Interviewer: What is the target?

Designer: A signal-transduction protein from Nitrososphaerota, possibly just one domain of it. The binder is a nanobody, numbered sequentially along its chain. Structures and outcomes are all computed, so every statement about binding is a prediction from a modeled interface.

Interviewer: The target sequence is MRVGEIMLRVNNVVDAGITVREAAILMDRLDTGYLLVKSEDKLVGIFTERDAVRRVLATGLDHTRTKVADVMSFPVIGVSPDTSVEDAVVLMAMHGFRRLPVVSKEGRLEGVVTITEAARALASMQKTVEELFQHLLRVVKTDEETKKPMYD

The starting nanobody is QVQLQESGGGLVQAGDSLRLSCAASGRTLSFNAMGWFRQAPGKEREFVAASFTETYLKDSVKGRFTISRNNAKNTVYLQMNSLKPEDTAVYYCVAMVVGPGSNPRYPEDIDYWGQGTQVTVSS

Modelled complex:
């Protein structure tokens, strides 16, 4: 199973040139604690509430003049749509991420995979493998006995 | 525990080049970004360059400095060309774990610091 099959489309994407004030208004309006930051159609960073506190408020920067690009978090660790769900979960665990941006080869943001969606996908895959094994056992029994349709 | 060992500093004339090296060692290497800060006399430490999957340079040194990394040796290099007197500083090798909210331009986000190596550029 690939990340592209389970990723979520998101609307909390902004241009790197917006101000911290504009970003804060958007975070409040969208009820989100982070924004994905793009420049020239490429994902370049993440701007969070923690960034605003640490790098703007605590330092006394003017939030009406400070650009998100100057205070955002980077680099961004992301995955491709073709990355396996297992590899995405390992990466999230290694770095303490609850979500990963999904980006194209060209660097365009395509979506976000969350630890919740990845865990759900892994649980579904484990159940599917077990169900396949039980199906194989029924086929073996049918070859030894009277053939019969399988019904769940 | 990670240790960072810088080398390659020294006294040079304006227009000269220097190459700084920094090797990381330790039993468990948990960082995935390496780079350089510098501190001129009487000034705060400032970001110079960082290497992750991409490279990042302070704007004022773009075109003159290049950062490169040998991941097999956990070594980062700073090639400094066309040196100017304003480049005079102690250069610190740095390493950082990329995590939520990290930014390699901020000293407080750096996990490991080298001892520093002096670079002096005379006019």
């Amino acid at each position: 199973m690939r990340v592209g099959e389970i990723m979520l489309r998101v609307n909390n994407v902004v241009d790197a040139g917006i101000t911290v004030r504009e970003a804060a208004i958007l975070m409040d309006r969208l009820d989100t604690g982070y924004l994905l930051v793009k420049s020239e159609d490429k994902l370049v960073g993440i701007f969070t509430e923690r960034d605003a506190v640490r790098r703007v408020l605590a330092t006394g920067l003017d939030h009406t003049r400070t650009k998100v690009a100057d205070v955002m978090s980077f680099p961004v660790i992301g995955v491709s749509p073709d990355t396996s769900v297992e590899d995405a979960v390992v990466l999230m665990a290694m770095h303490g991420f609850r979500r990963l941006p999904v980006v194209s080869k060209e660097g365009r943001l395509e979506g976000v995979v969350t630890i919740t969606e990845a865990a759900r996908a892994l649980a579904s895959m484990q159940k599917t493998v077990e169900e396949l094994f039980q199906h194989l056992l029924r086929v073996v029994k049918t070859d030894e006995e009277t053939k019969k349709p399988m019904y769940d | 525990q990670v240790q960072l060992q810088e080398s390659g500093g020294g006294l040079v004339q304006a227009g000269d080049s220097l190459r700084l090296s920094c090797a990381a060692s330790g039993r468990t290497l948990s960082f995935n970004a390496m780079g350089w800060f510098r501190q001129a006399p009487g000034k705060e430490r400032e970001f110079v360059a960082a290497s992750f999957t991409e490279t990042y340079l302070k704007d004022s040194v773009k075109g003159r400095f290049t950062i490169s990394r040998n991941n097999a040796k956990n070594t980062v290099y700073l090639q400094m060309n066309s040196l100017k007197p304003e480049d005079t500083a102690v250069y610190y090798c740095v390493a950082m774990v990329v995590g939520p909210g990290s930014n390699p331009r901020y000293p407080e986000d750096i996990d490991y610091w080298g001892q520093g190596t002096q670079v002096t550029v005379s006019s």

Where do they meet?

Designer: At a site combining the target's positively charged Arg54 and Arg55, on a helix, with a largely nonpolar loop bearing Phe74, Pro75 and Ile77. Its His95 and Phe97 lie nearby. The nanobody's CDR3 makes most contacts, assisted by CDR2.

Interviewer: Each mutant is compared with the baseline, the best design so far. What about F52T with D109Y?

Designer: Predicted binding is greatly reduced. In CDR2, Thr52 keeps the target's Pro75 but loses Ile77, which phenylalanine reached. In CDR3, Tyr109 trades aspartate's salt bridges with the target's Arg54 and Arg55 for hydrogen bonding to Arg55. Lost packing and lost charge pairing could both matter.

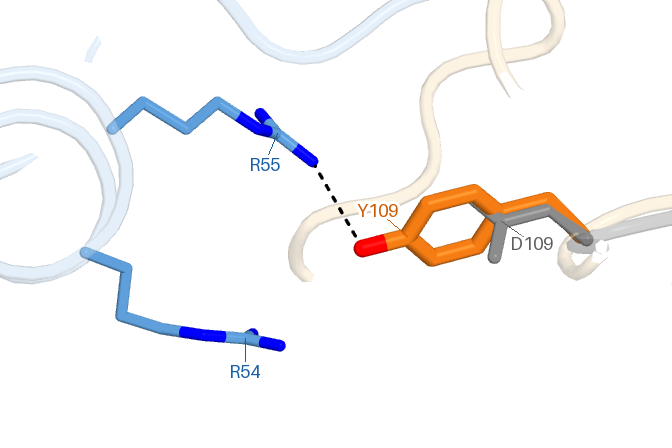
D109Y by target Arg54 and Arg55, with the old binder overlaid on the new pose; old side chains are gray, new ones orange and target residues blue. In every panel, a dashed line is a polar contact in that particular model; the description keeps to bonds found in a majority of the models.

Interviewer: And G101T, E108D and D109F in CDR3?

Designer: They are expected to hurt badly, and no reliable pose emerges. The binder's Glu108 was peripheral, but its Gly101 backbone and Asp109 engaged both target arginines. Phenylalanine cannot replace that negative charge.

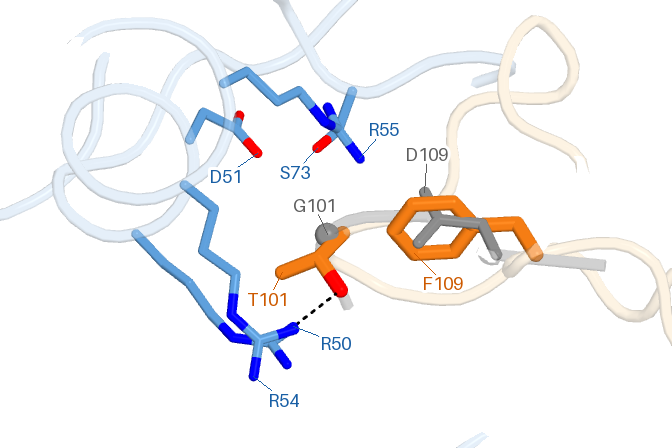
G101T and D109F near target Arg50, Asp51, Arg54 and Arg55.

Interviewer: How about V97L, G101S and N103S?

Designer: Predicted binding is improved, making this the baseline. Leu97 reaches the target's His95, where valine had no steady contact. Ser101 keeps the backbone bonds to the arginines, hydrogen-bonds to target Thr48 and Ser73, and rests against Arg50. Ser103 retains target Phe74 but gives up asparagine's hold on Arg55 and Met72. The additions apparently outweigh that loss.

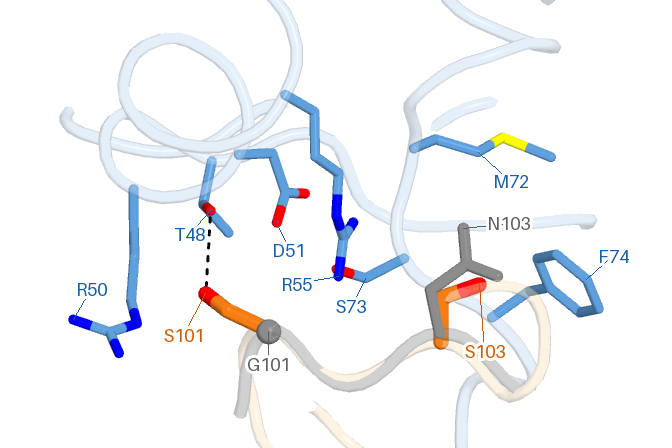
G101S and N103S with target Thr48, Arg50, Arg55, Met72 and Phe74.

Interviewer: What do R105Q, Y106E and D109A do?

Designer: They are expected to reduce affinity sharply, leaving the pose uncertain. The binder's Arg105 bonded to the target backbone at Ala69 and Asp70, Tyr106 lay against Arg55, and Asp109 paired with both arginines. Glu106 evidently cannot compensate for changing them all.

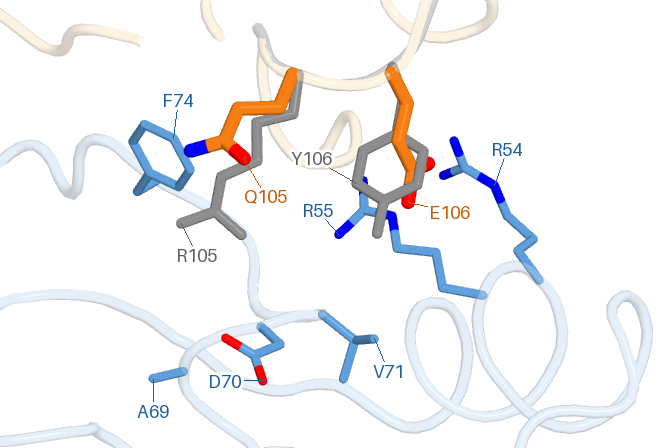
R105Q and Y106E overlaid on the earlier pose, by target Arg55, Ala69, Asp70 and Phe74.

Interviewer: And F31N with V98P?

Designer: That pair is expected to hurt. Position 31, in CDR1, has no steady contact either way. Pro98 still meets the target's Pro75 and Ile77, but valine's backbone bond to His95 disappears, plausibly because proline has no amide hydrogen to donate. The binder's Ser101 also loses target Ser73.

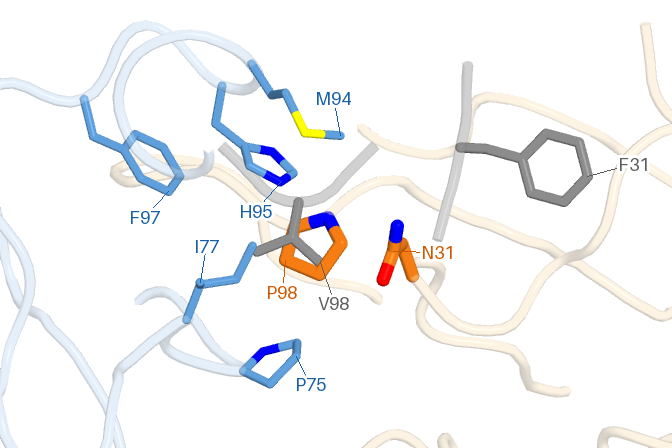
V98P and F31N with target Pro75, Ile77, Met94 and His95.

Interviewer: Suppose V98P comes with M96F instead?

Designer: Predicted binding is reduced here too. Phe96 settles against the target's Pro75, and the binder's Pro100 and Ser101 find new partners. However, the His95 bond goes again, as do backbone bonds from binder Ser101 to target Ser73 and from Ser102 to Phe74. Proline is the shared suspect.

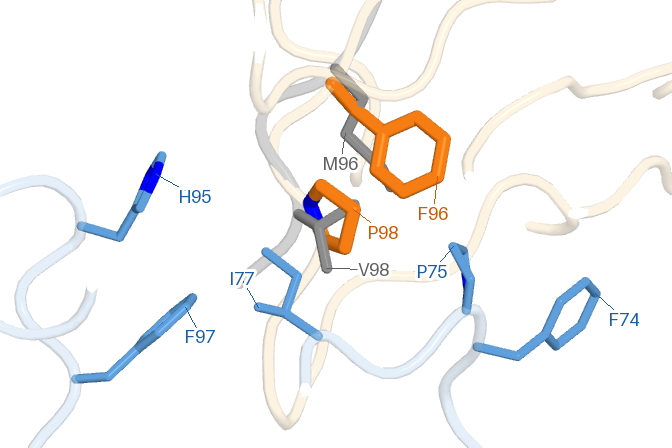
V98P and M96F with target Phe74, Pro75, Ile77 and His95.

Interviewer: What of L97E, S102D and E108T?

Designer: Expect a large reduction in affinity; the model cannot place this mutant with confidence. Leu97 lay against the target's His95, and Ser102 made backbone bonds to Ser73 and Phe74. Charges at such close contacts may be costly to shield from water.

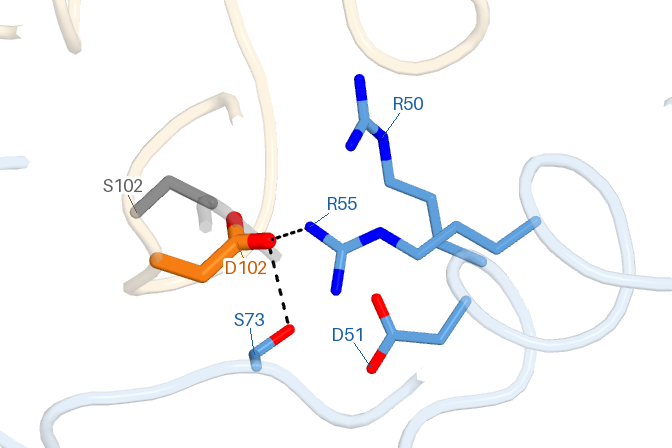
S102D near target Arg50, Asp51, Arg55 and Ser73.

Interviewer: How do N32G, S102R and R105S fare?

Designer: They are expected to hurt considerably. Gly32 drops a marginal CDR1 contact. Arg102 keeps the bond to target Phe74 but loses Ser73, and Ser105 seems too short to reach the backbone at Ala69 and Asp70. The binder's Leu97 and Ser101 shed contacts too, suggesting a wider disturbance of CDR3.

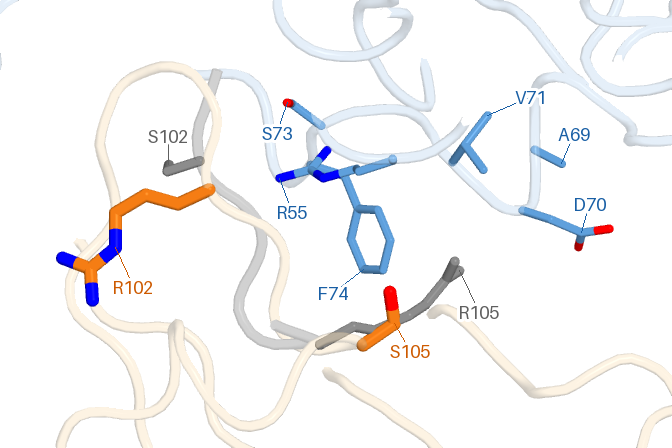
R105S and S102R with target Ala69, Asp70, Ser73 and Phe74.

Interviewer: And F52L with S101T?

Designer: Predicted binding falls steeply. Leu52 keeps the target's Pro75 but misses Ile77. Thr101 preserves the backbone bonds, yet its hydroxyl switches from target Thr48 to Arg50. Either the missing ring or the added methyl could be responsible.

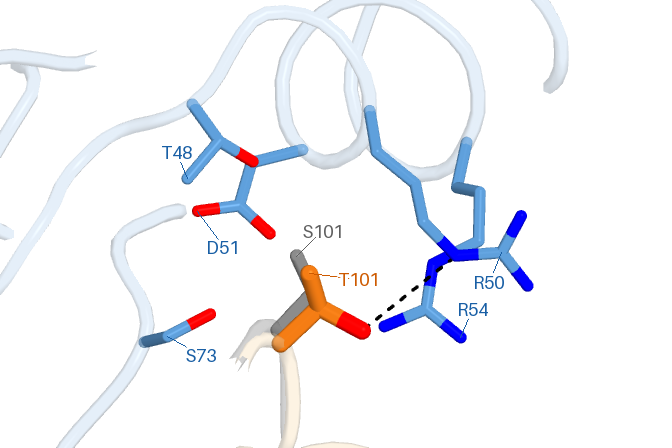
S101T among target Thr48, Arg50, Asp51, Arg54 and Ser73.

Interviewer: What happens with A33V and S102T?

Designer: They are expected to enhance affinity and join the baseline. In CDR1, Val33 reaches the target's Pro75, which alanine did not, although the binder's Tyr56 slips off it. Thr102 keeps serine's backbone bonds. The new nonpolar packing is a plausible cause, but neither mutation appears alone.

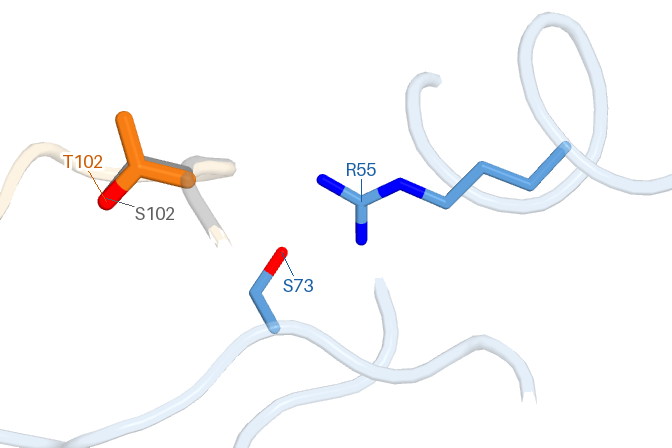
S102T beside target Arg55 and Ser73.

Interviewer: And G99Y, S101H and T102H?

Designer: Predicted binding is heavily reduced, with no dependable pose. Gly99 only grazed the target's His95 and Phe97, while Ser101 and Thr102 were closely hydrogen-bonded to the site. Rings probably crowd this stretch of CDR3.

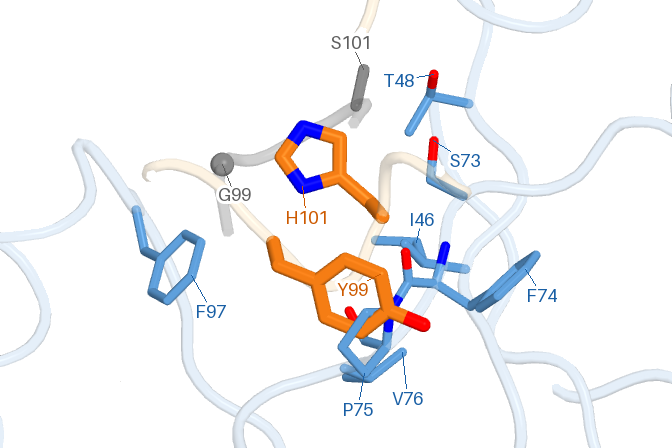
S101H and G99Y overlaid on the earlier pose, near target Thr48, Ser73, Pro75 and Phe97.

Interviewer: What about F52L, L97E and P104G?

Designer: This mutant is expected to reduce affinity substantially. Leu52 now holds the target's Ile77 but misses Pro75, again covering less than phenylalanine. Glu97 leaves His95. Gly104 exchanges proline's packing against target Phe74 for backbone bonding. The binder's Tyr56 regains Pro75 as Val98 loses it, and overall the nonpolar fit looks poorer.

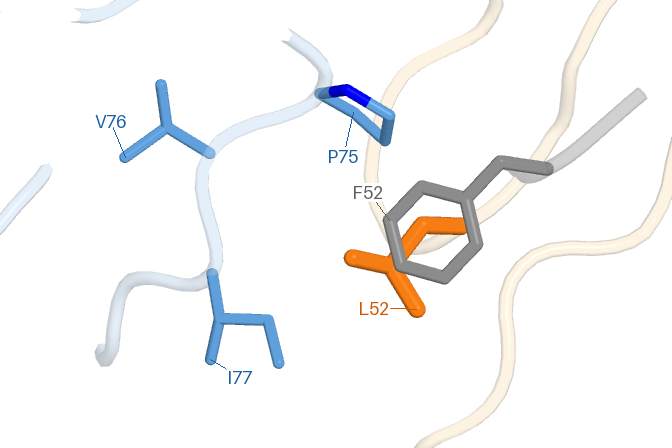
F52L beside target Pro75, Val76 and Ile77.

Interviewer: And L97F, T102N and P104E?

Designer: They are expected to hurt severely, and the pose is unresolved. Leu97 fitted against the target's His95, while Thr102 and Pro104 both engaged Phe74. Replacing a rigid proline with a flexible acid may undo that fit, though any of these mutations could contribute.

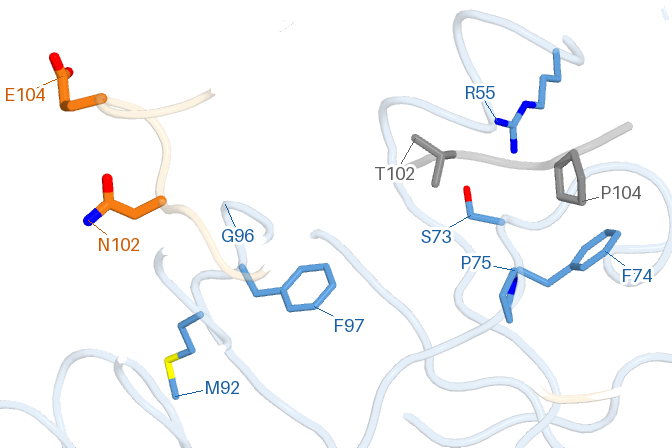
T102N and P104E overlaid on the earlier pose, near target Arg55, Ser73 and Phe74.

Interviewer: How about F31N, M96F and R105K?

Designer: Together they are expected to help, so the baseline takes them on. Asn31 brushes the target's Met94 and His95, and Phe96, like methionine, only skims Phe74. Lys105 keeps target Asp70 and Phe74 but loses Ala69, while the binder's Thr102 loses Ser73. These contacts don't explain the gain. Still, F31N and M96F previously accompanied V98P, which strengthens the suspicion against that proline.

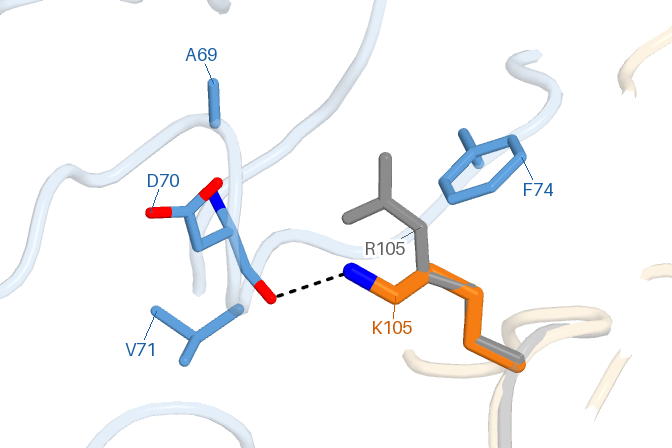
R105K with target Ala69, Asp70, Val71 and Phe74.

Interviewer: What do F96R, P100E and Y106R give?

Designer: Predicted binding is much reduced. Glu100 keeps proline's contact with target Phe97 and adds salt bridges to the target's Arg98 and Arg99. But the binder's Arg96 finds no steady partner, its Lys105 loses target Asp70, and Arg106 puts a positive charge beside target Arg55. Repulsion may help outweigh the new pairing.

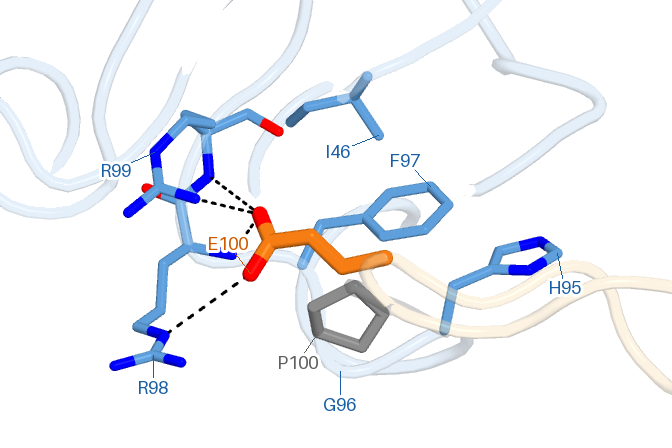
P100E with target Phe97, Arg98 and Arg99.

Interviewer: And Y56L, S103W and Y106R?

Designer: A large loss of affinity is expected, without a trustworthy pose. Leucine removes the CDR2 ring lying on the target's Phe74 and Pro75. Tryptophan may not fit where Ser103 skimmed the surface, and Arg106 again risks repelling target Arg55.

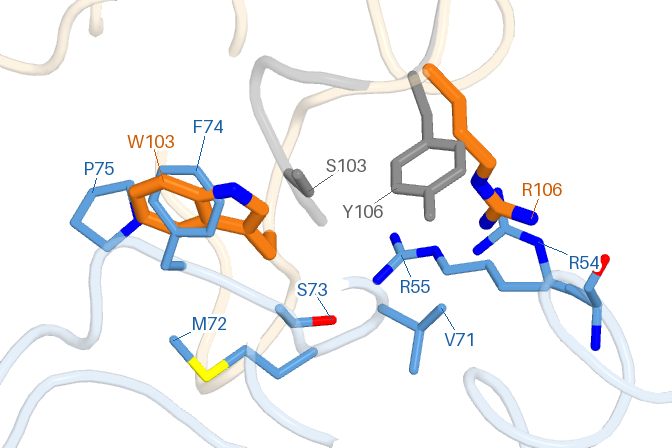
S103W and Y106R overlaid on the earlier pose, near target Arg55, Met72, Ser73 and Phe74.

Interviewer: Which design is best overall?

Designer: The one carrying F31N, A33V, M96F, V97L, G101S, S102T, N103S and R105K. Its predicted binding is greatly improved over the start, and its modeled interface is confident.

Its sequence is QVQLQESGGGLVQAGDSLRLSCAASGRTLSNNVMGWFRQAPGKEREFVAASFTETYLKDSVKGRFTISRNNAKNTVYLQMNSLKPEDTAVYYCVAFLVGPSTSPKYPEDIDYWGQGTQVTVSS

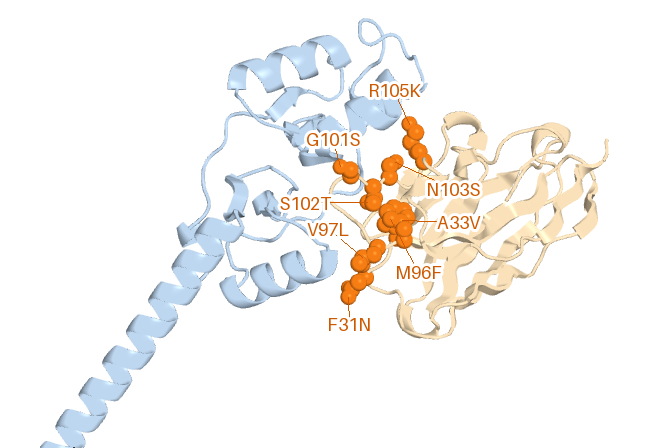
The final complex, with the target pale blue, the binder pale orange and changed side chains as orange spheres.

Interviewer: So what does this target want?

Designer: The predictions favor nonpolar cover for its Phe74, Pro75 and Ile77, supplied by the binder's Val33, Val98, Pro104 and aromatic Phe52 and Tyr56. Binder Leu97 and the Val98 backbone engage target His95, while Pro100 meets Phe97. The target's Arg54 and Arg55 suit an acid at binder position 109, with Tyr106 against Arg55. Small hydroxyl side chains suit the close approach, serine at 101 and serine or threonine at 102, and a long basic one at 105 reaches the target's Asp70 backbone.

The predictions disfavor mutants that remove Asp109, shrink Phe52, or place proline at 98, glutamate at 97, arginine at 106 or bulky groups at 101 to 103. Because the mutations always come in groups, each single-position preference remains an inference.